# Antibody Fv variants against an EthD domain-containing protein

The target was an EthD domain-containing protein from Gammaproteobacteria.

Target sequence: MMKLICIVKRLPELSYEEFLDHWCYQHADLIKKYADVLGINRYVQSQSIESREIQSQMTSLRNMTDFDFDGIAELWYPSLEIHLNSRNTLEGAQALEEIIADEKRFIDLSRSRMWYSCEYTVL

Starting Fv, numbered sequentially along each chain: VH: QVQLVQSGAEVKKPGASVKVSCKASGYTFTDYTINWVRQATGQGLEWMGGMFPRERVAGYAQKFQGRVTMTTNTAISTAYMELSSLRSEDTAVYYCVRTSNEYEDGELLRLFEPWGQGTLVTVSS VL: QSVLTQPPSASGTPGQRVTISCSGSSSLMGFFSISWYQQLPGTAPKLLIYSDNKRASGVPDRFSGSKSGTSASLAIGGLQSEDEADYYCAAVPRVGSLLLVFGGGTRLTVL

A model of the two together, with the target as the first chain:
Amino acid sequence: MMKLICIVKRLPELSYEEFLDHWCYQHADLIKKYADVLGINRYVQSQSIESREIQSQMTSLRNMTDFDFDGIAELWYPSLEIHLNSRNTLEGAQALEEIIADEKRFIDLSRSRMWYSCEYTVL
Amino acid sequence: QVQLVQSGAEVKKPGASVKVSCKASGYTFTDYTINWVRQATGQGLEWMGGMFPRERVAGYAQKFQGRVTMTTNTAISTAYMELSSLRSEDTAVYYCVRTSNEYEDGELLRLFEPWGQGTLVTVSS
Amino acid sequence: QSVLTQPPSASGTPGQRVTISCSGSSSLMGFFSISWYQQLPGTAPKLLIYSDNKRASGVPDRFSGSKSGTSASLAIGGLQSEDEADYYCAAVPRVGSLLLVFGGGTRLTVL
């Protein structure tokens, strides 16, 4: 099992509410539509919670620098092979193109990050 | 100076396997993908599959699933395509081709060049 | 089996302009780029056009490509006897993919 983690920064012209509306409805519906084609087993959107006092205490205790982002998307795949091969069909390539085109409508991709990971459950 | 040089022609019997090699030079082998395309005599071009060399992940056209294996040896910059359970319909010229990734005006472009010279595989009884 | 349709043949006389068409579904043509290949008899294919309308290195400017709606075209101006060849369009995903989808090919004869 492999996971793709995406740290997402919204386009500068969008409010957080406009960003969430697109992300949680329009983009989520698109992911649901193409999940089977793209081999996505699970898709989770993690929205920021407003908790400035507590969060500031946690980051200050660790001398952390600011890292400004609007949310995290997580996508699970059975393997890297299945993930890479899903785009090697007409249907999969078209699906991925459509998802990326929709990302450009609400995500500042240059200020966003993604990476692959595997999970080890400790608790 | 980017080149793909393929192994020589092969004659095989039905039911046998063939393994065609494609040696790359003039570029960093793991930075690009290698694809395989075949052409039966008097017929069009048919994509068979390809390989991401760094990830060691192959992807195959549905028609060839279960009969084709694509591998690489990165130490010698060489890609391989092996087709098993050969039939007379598999008589064709087999090409390797590199897929380059180019950025132009902020867009990711995909170019299929260069092509290898081709390897004729003849399947006859 | 091709999802891209090309006429099986085309012809012209030296000096004329010839166009070769390539058509597909609206989703394919909208999301994929079109490339064009020339195959001279007994040789490997050679890239002519990529990204719908961009010439590959070393290709004369009398070769041009375009795409509109569900159709793409290769135009060859100032036709020469050396242009007698097979021509293939291909659909190429704009994302990182191994996929390459060919049209059926067009045999160009120079009369």

All structures and binding changes were computed by a model that scores predicted interfaces, and none was measured.

## 1. Heavy-chain V57I

In the starting design, the first reference, V57 of CDR-H2 rested against target E81 and L84. Its mutation to isoleucine was about equivalent by the score, and the reference was retained. I57 also reached target L80, while heavy-chain E55 lost contact with L84. The site apparently accepted a slightly longer branched side chain without benefiting from it.

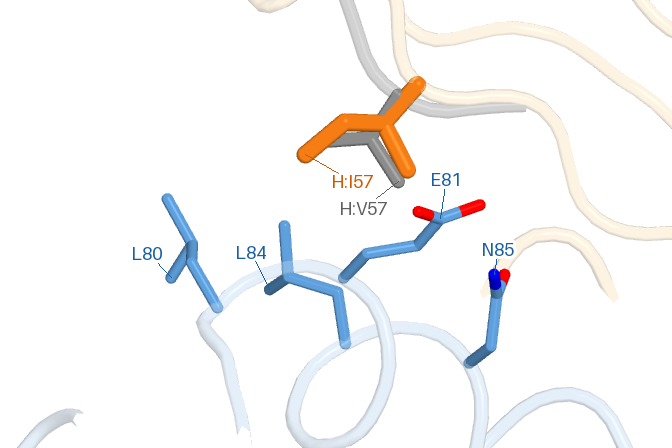
Heavy-chain V57I near target L80, E81, L84 and N85, with the old side chain gray, the new one orange and the target blue. The close-ups each come from a single predicted structure, whose polar contacts are dashed; the discussion ignores those that don't recur across predictions.

## 2. Light-chain L98S

L98 of CDR-L3 lay against target N88 and hydrogen-bonded to it through the backbone. With serine here, the variant was inferior by the score and was discarded. No reliable binding mode was predicted. Serine has the same backbone groups, so the loss of leucine's nonpolar bulk was a plausible cause.

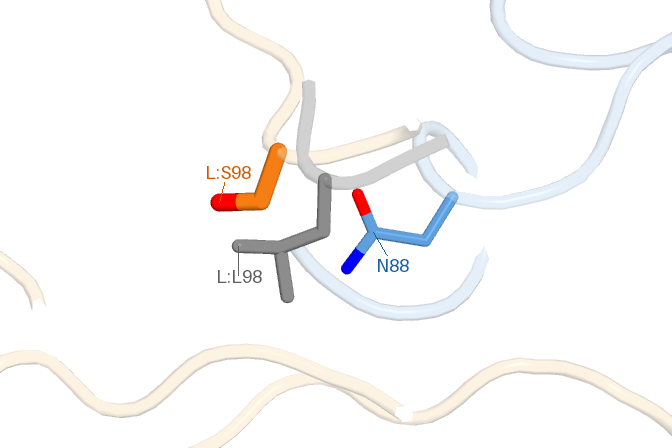
Light-chain L98S beside target N88.

## 3. Light-chain L98N

The same leucine, which touched target N88, was next changed to asparagine. This variant proved inferior by the score. N98 kept the backbone hydrogen bond but not the packing, suggesting that a polar side chain of similar size could not replace leucine.

Elsewhere, heavy-chain W47 met target N88 and light-chain V95 met I100. Three interactions disappeared: heavy-chain E55 with L84, the backbone hydrogen bond from heavy-chain A58 to N85, and the salt bridge from light-chain R94 to E97.

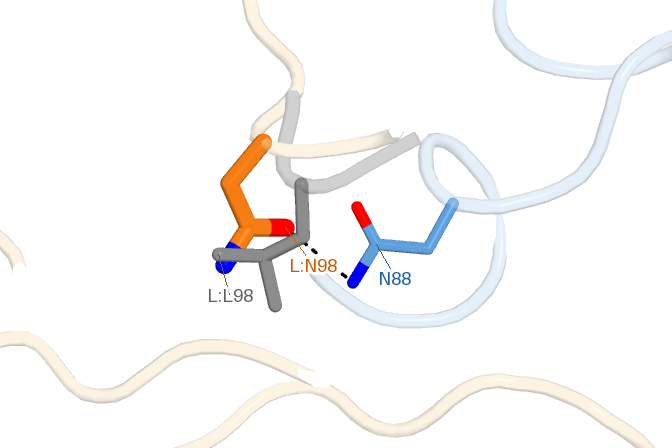
Light-chain L98N beside target N88.

## 4. Heavy-chain V57A

Alanine shortened the valine that contacted target E81 and L84. By the score, the result was inferior to the reference. A57 touched only L80, and the same three interactions were lost as in variant 3. Heavy-chain W47 gained contact with N88, and heavy-chain Y60 and Q65 formed hydrogen bonds to N85. These gains evidently did not compensate, perhaps because a methyl group was too small to cover L84.

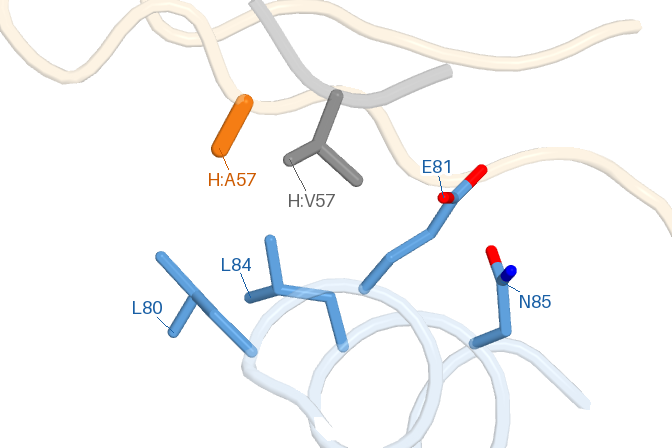
Heavy-chain V57A near target L80, E81, L84 and N85.

## 5. Light-chain V95I

V95 of CDR-L3 sat against target L96 and E97, with a backbone hydrogen bond to the latter. Isoleucine was roughly equivalent by the score and was not adopted. It preserved these interactions and added contacts with R87 and I100, but the salt bridge between light-chain R94 and target E97 was lost. The gain and the loss may have cancelled.

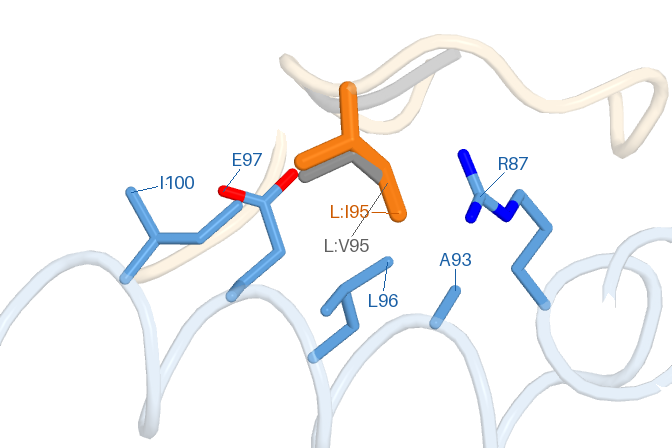
Light-chain V95I among target R87, A93, L96, E97 and I100.

## 6. Light-chain L99Q

L99 of CDR-L3 spanned target N88, the loop residue T89, and L90. The glutamine variant was far inferior by the score, and the model could not place it confidently on the target. An amide is costly to bury without hydrogen-bond partners, and it probably suited the surface around L90 poorly.

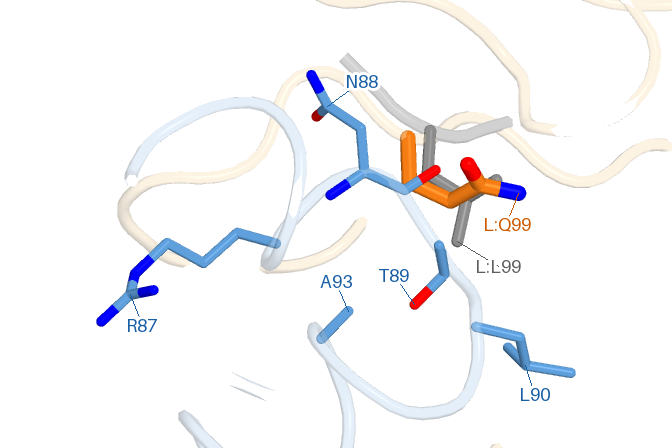
Light-chain L99Q near target R87, N88, T89, L90 and A93.

## 7. Light-chain S97N

S97 of CDR-L3 touched target R87 and formed hydrogen bonds to its backbone and to N88. Mutation to asparagine gave a variant comparable by the score, so serine remained. N97 kept both interactions with R87 but lost the bond to N88, which suggested that another compact polar residue could serve here.

Contacts also shifted elsewhere. Heavy-chain W47 and V57 reached target N88 and L80, respectively, and Y60 replaced A58 as the heavy-chain backbone partner of N85. Heavy-chain E55 left L84, and light-chain F32 left Q94.

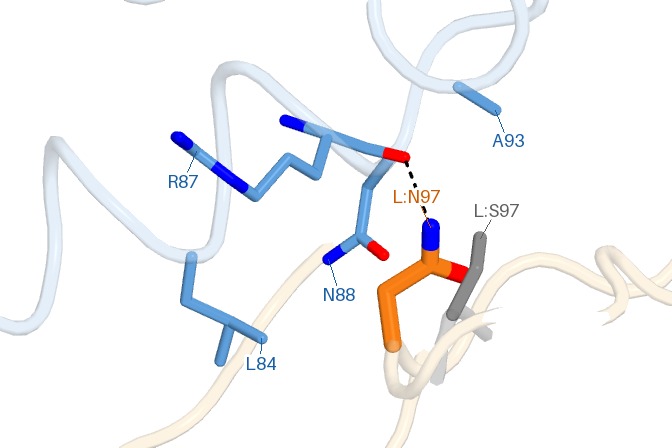
Light-chain S97N near target L84, R87, N88 and A93.

## 8. Light-chain L98F

Phenylalanine put an aromatic ring in place of the leucine beside target N88. The variant was inferior by the score, and its position on the target was uncertain. Taken with the serine and asparagine results, this implied that the site needed leucine's shape as well as its hydrophobicity.

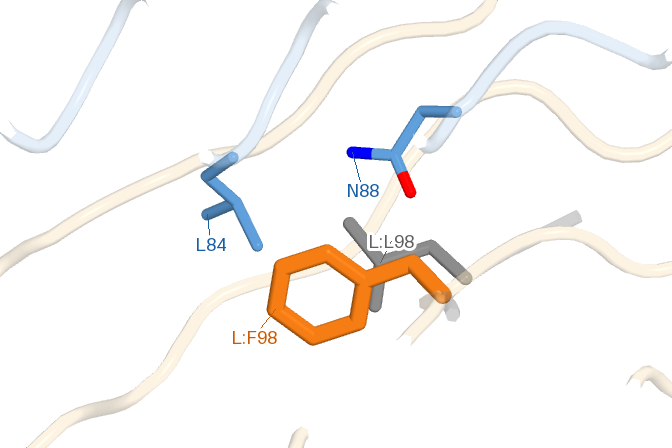
Light-chain L98F near target L84 and N88.

## 9. Heavy-chain V57K

Lysine introduced a positive charge where valine had contacted target E81 and L84. By the score, this variant was far inferior, and no dependable complex emerged. Although E81 offered a possible charge partner, a long, charged side chain was presumably a poor substitute for compact nonpolar packing on L84.

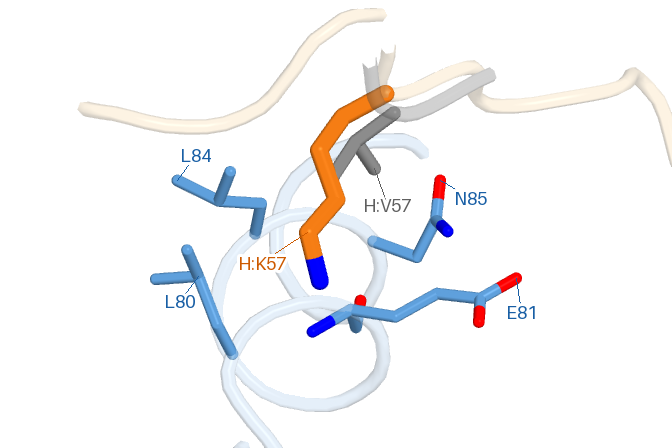
Heavy-chain V57K laid onto the reference pose, near target L80, E81, L84 and N85.

## 10. Heavy-chain F52W

F52 of CDR-H2 touched only target L84. Enlarging it to tryptophan produced a variant that was superior by the score and became the new reference. W52 retained L84 and extended to N88. The broader indole ring probably covered more of the helix face, bridging two residues one turn apart.

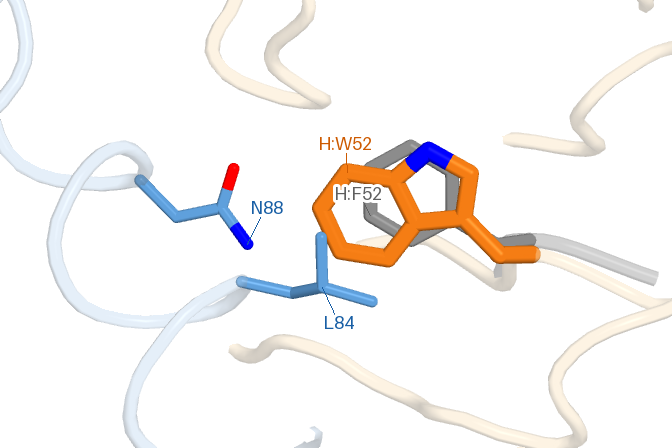
Heavy-chain F52W beside target L84 and N88.

## 11. Light-chain V95L

With heavy-chain W52 carried forward, leucine replaced the valine that packed against target L96 and E97 and hydrogen-bonded to E97. The variant was inferior by the score. L95 kept the packing and reached I100, but lost the backbone bond. Target Q94 also exchanged its contact with light-chain F31 for a hydrogen bond with light-chain S27. Unlike valine and isoleucine, leucine does not branch at the β-carbon, so it may have supported the loop conformation less well.

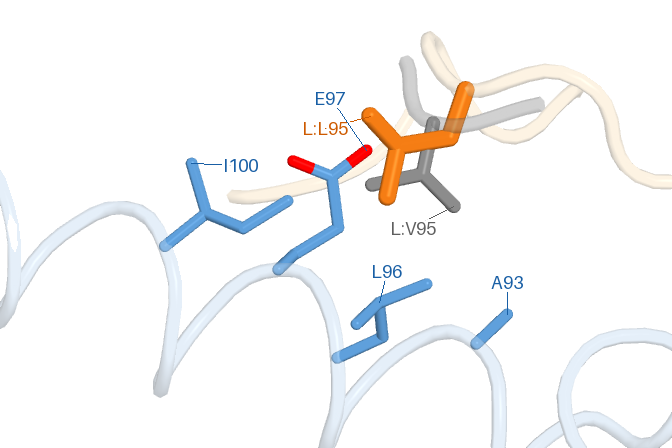
Light-chain V95L among target A93, L96, E97 and I100.

## 12. Light-chain V95M

The valine at target L96 and E97 was then mutated to methionine, which was inferior to the reference by the score. M95 touched A93, L96 and E97, without the backbone bond. Q94 switched partners as in variant 11, light-chain F32 gained E97, and light-chain L99 lost T89 and L90. A flexible, unbranched side chain may have let CDR-L3 shift, consistent with a preference for β-branching.

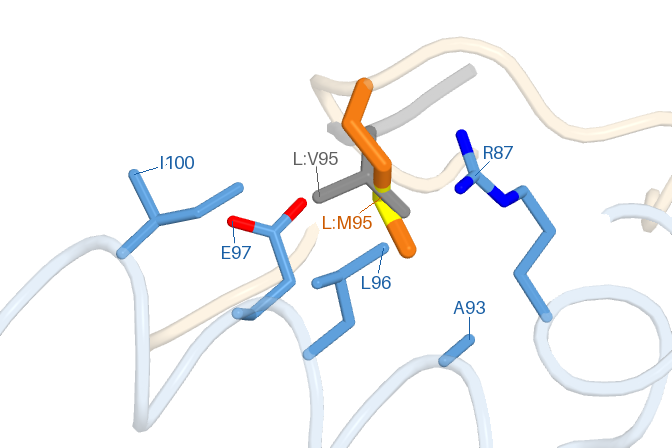
Light-chain V95M among target R87, A93, L96, E97 and I100.

## 13. Heavy-chain W52V

Valine replaced the tryptophan lying across target L84 and N88. This variant was far inferior by the score. V52 made no persistent contact with the target, and its heavy-chain neighbors also withdrew, E55 from L80 and L84 and V57 from E81. Light-chain S27 and V95 gained interactions with Q94 and I100, respectively. Valine was probably too short to reach the helix and hold CDR-H2 against it.

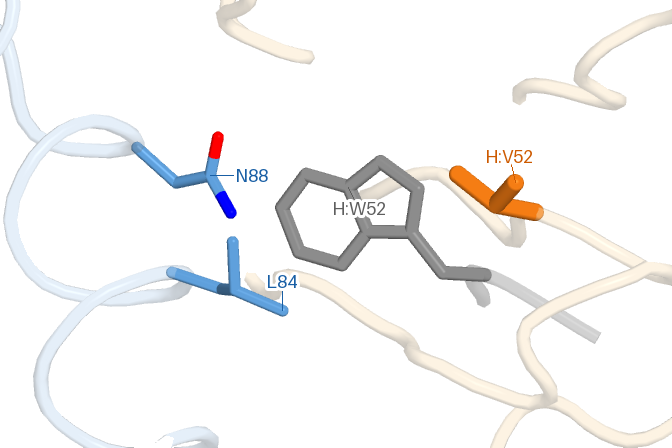
Heavy-chain W52V beside target L84 and N88.

## 14. Light-chain G96P

G96 of CDR-L3 formed a backbone hydrogen bond to target R87. The proline variant was superior by the score and was adopted as the reference. P96 made the same bond and no additional contact, so the contacts did not explain the gain. Proline restricts the backbone far more than glycine does, and it may have held the loop in a shape suited to the target.

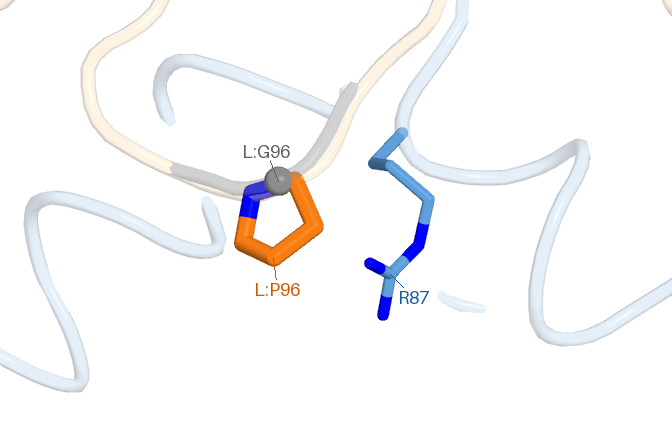
Light-chain G96P beside target R87.

## 15. Heavy-chain W52V

This mutation was repeated in the reference carrying light-chain P96, where W52 touched target L84, R87 and N88. The result was inferior by the score, and tryptophan was kept. V52 again lacked a stable target contact, and heavy-chain E55 lost L84. The penalty was smaller than in variant 13, but both backgrounds pointed to a need for a large side chain here.

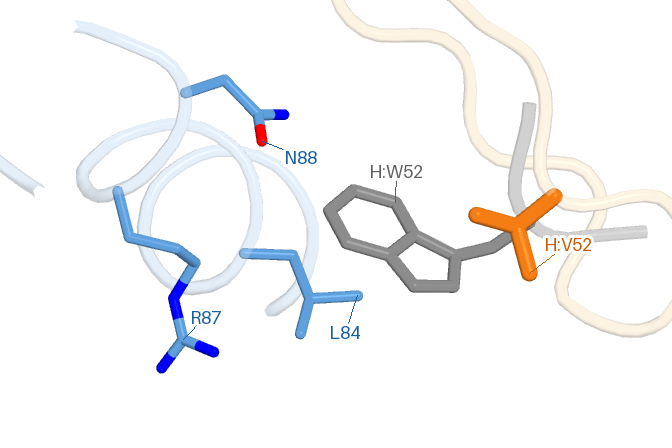
Heavy-chain W52V near target L84, R87 and N88.

## 16. Light-chain S97W

Tryptophan replaced the serine that touched target R87 and hydrogen-bonded to its backbone and to N88. Far inferior by the score, the variant yielded no trustworthy pose. Since asparagine had been tolerated, the indole was probably too bulky for this closely fitted polar site.

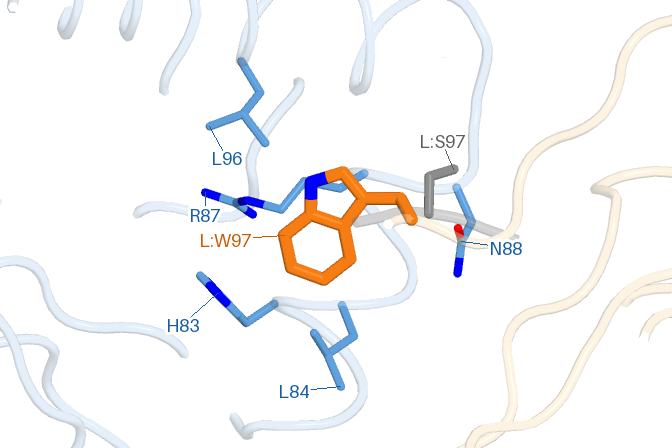
Light-chain S97W near target H83, L84, R87, N88 and L96.

## Final design and the preferences of the target

The best design was variant 14, which combined heavy-chain F52W with light-chain G96P. It was far superior to the starting design by the score, and its interface was predicted with moderate confidence.

Final sequence: VH: QVQLVQSGAEVKKPGASVKVSCKASGYTFTDYTINWVRQATGQGLEWMGGMWPRERVAGYAQKFQGRVTMTTNTAISTAYMELSSLRSEDTAVYYCVRTSNEYEDGELLRLFEPWGQGTLVTVSS VL: QSVLTQPPSASGTPGQRVTISCSGSSSLMGFFSISWYQQLPGTAPKLLIYSDNKRASGVPDRFSGSKSGTSASLAIGGLQSEDEADYYCAAVPRVPSLLLVFGGGTRLTVL

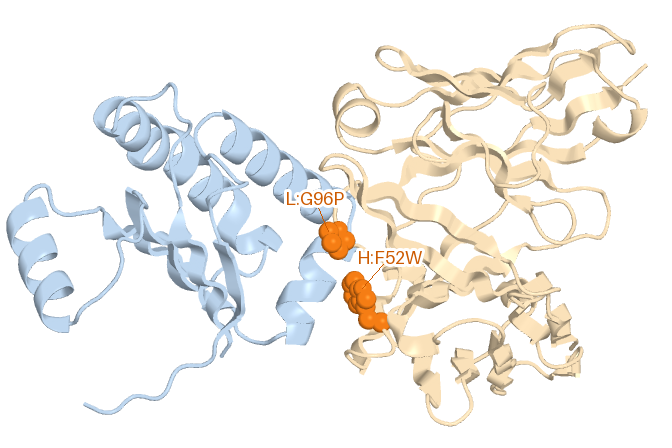
The final complex, with the target pale blue, the binder pale orange and the side chains that differ from the start as orange spheres.

The modelled interface lay on a largely helical surface and was carried mainly by CDR-H2 and CDR-L3. Light-chain F31 and F32 added contacts between target L90 and E98, and light-chain R94 formed a salt bridge with E97, although these positions were not varied.

On the heavy chain, the predictions favored a large aromatic residue at position 52, with tryptophan covering target L84, R87 and N88. At position 57 they favored valine or isoleucine against E81 and L84.

On the light chain, they favored a β-branched residue at 95 against target L96 and E97, proline at 96, and serine or asparagine at 97 to bond with the R87 backbone. Leucine was preferred at 98, against N88, and at 99, across N88 to L90.

The predictions disfavored small side chains at heavy-chain 52 and 57, lysine at heavy-chain 57, leucine or methionine at light-chain 95, and a bulky ring at light-chain 97 or 98. They also argued against polar replacements for light-chain L98 and L99.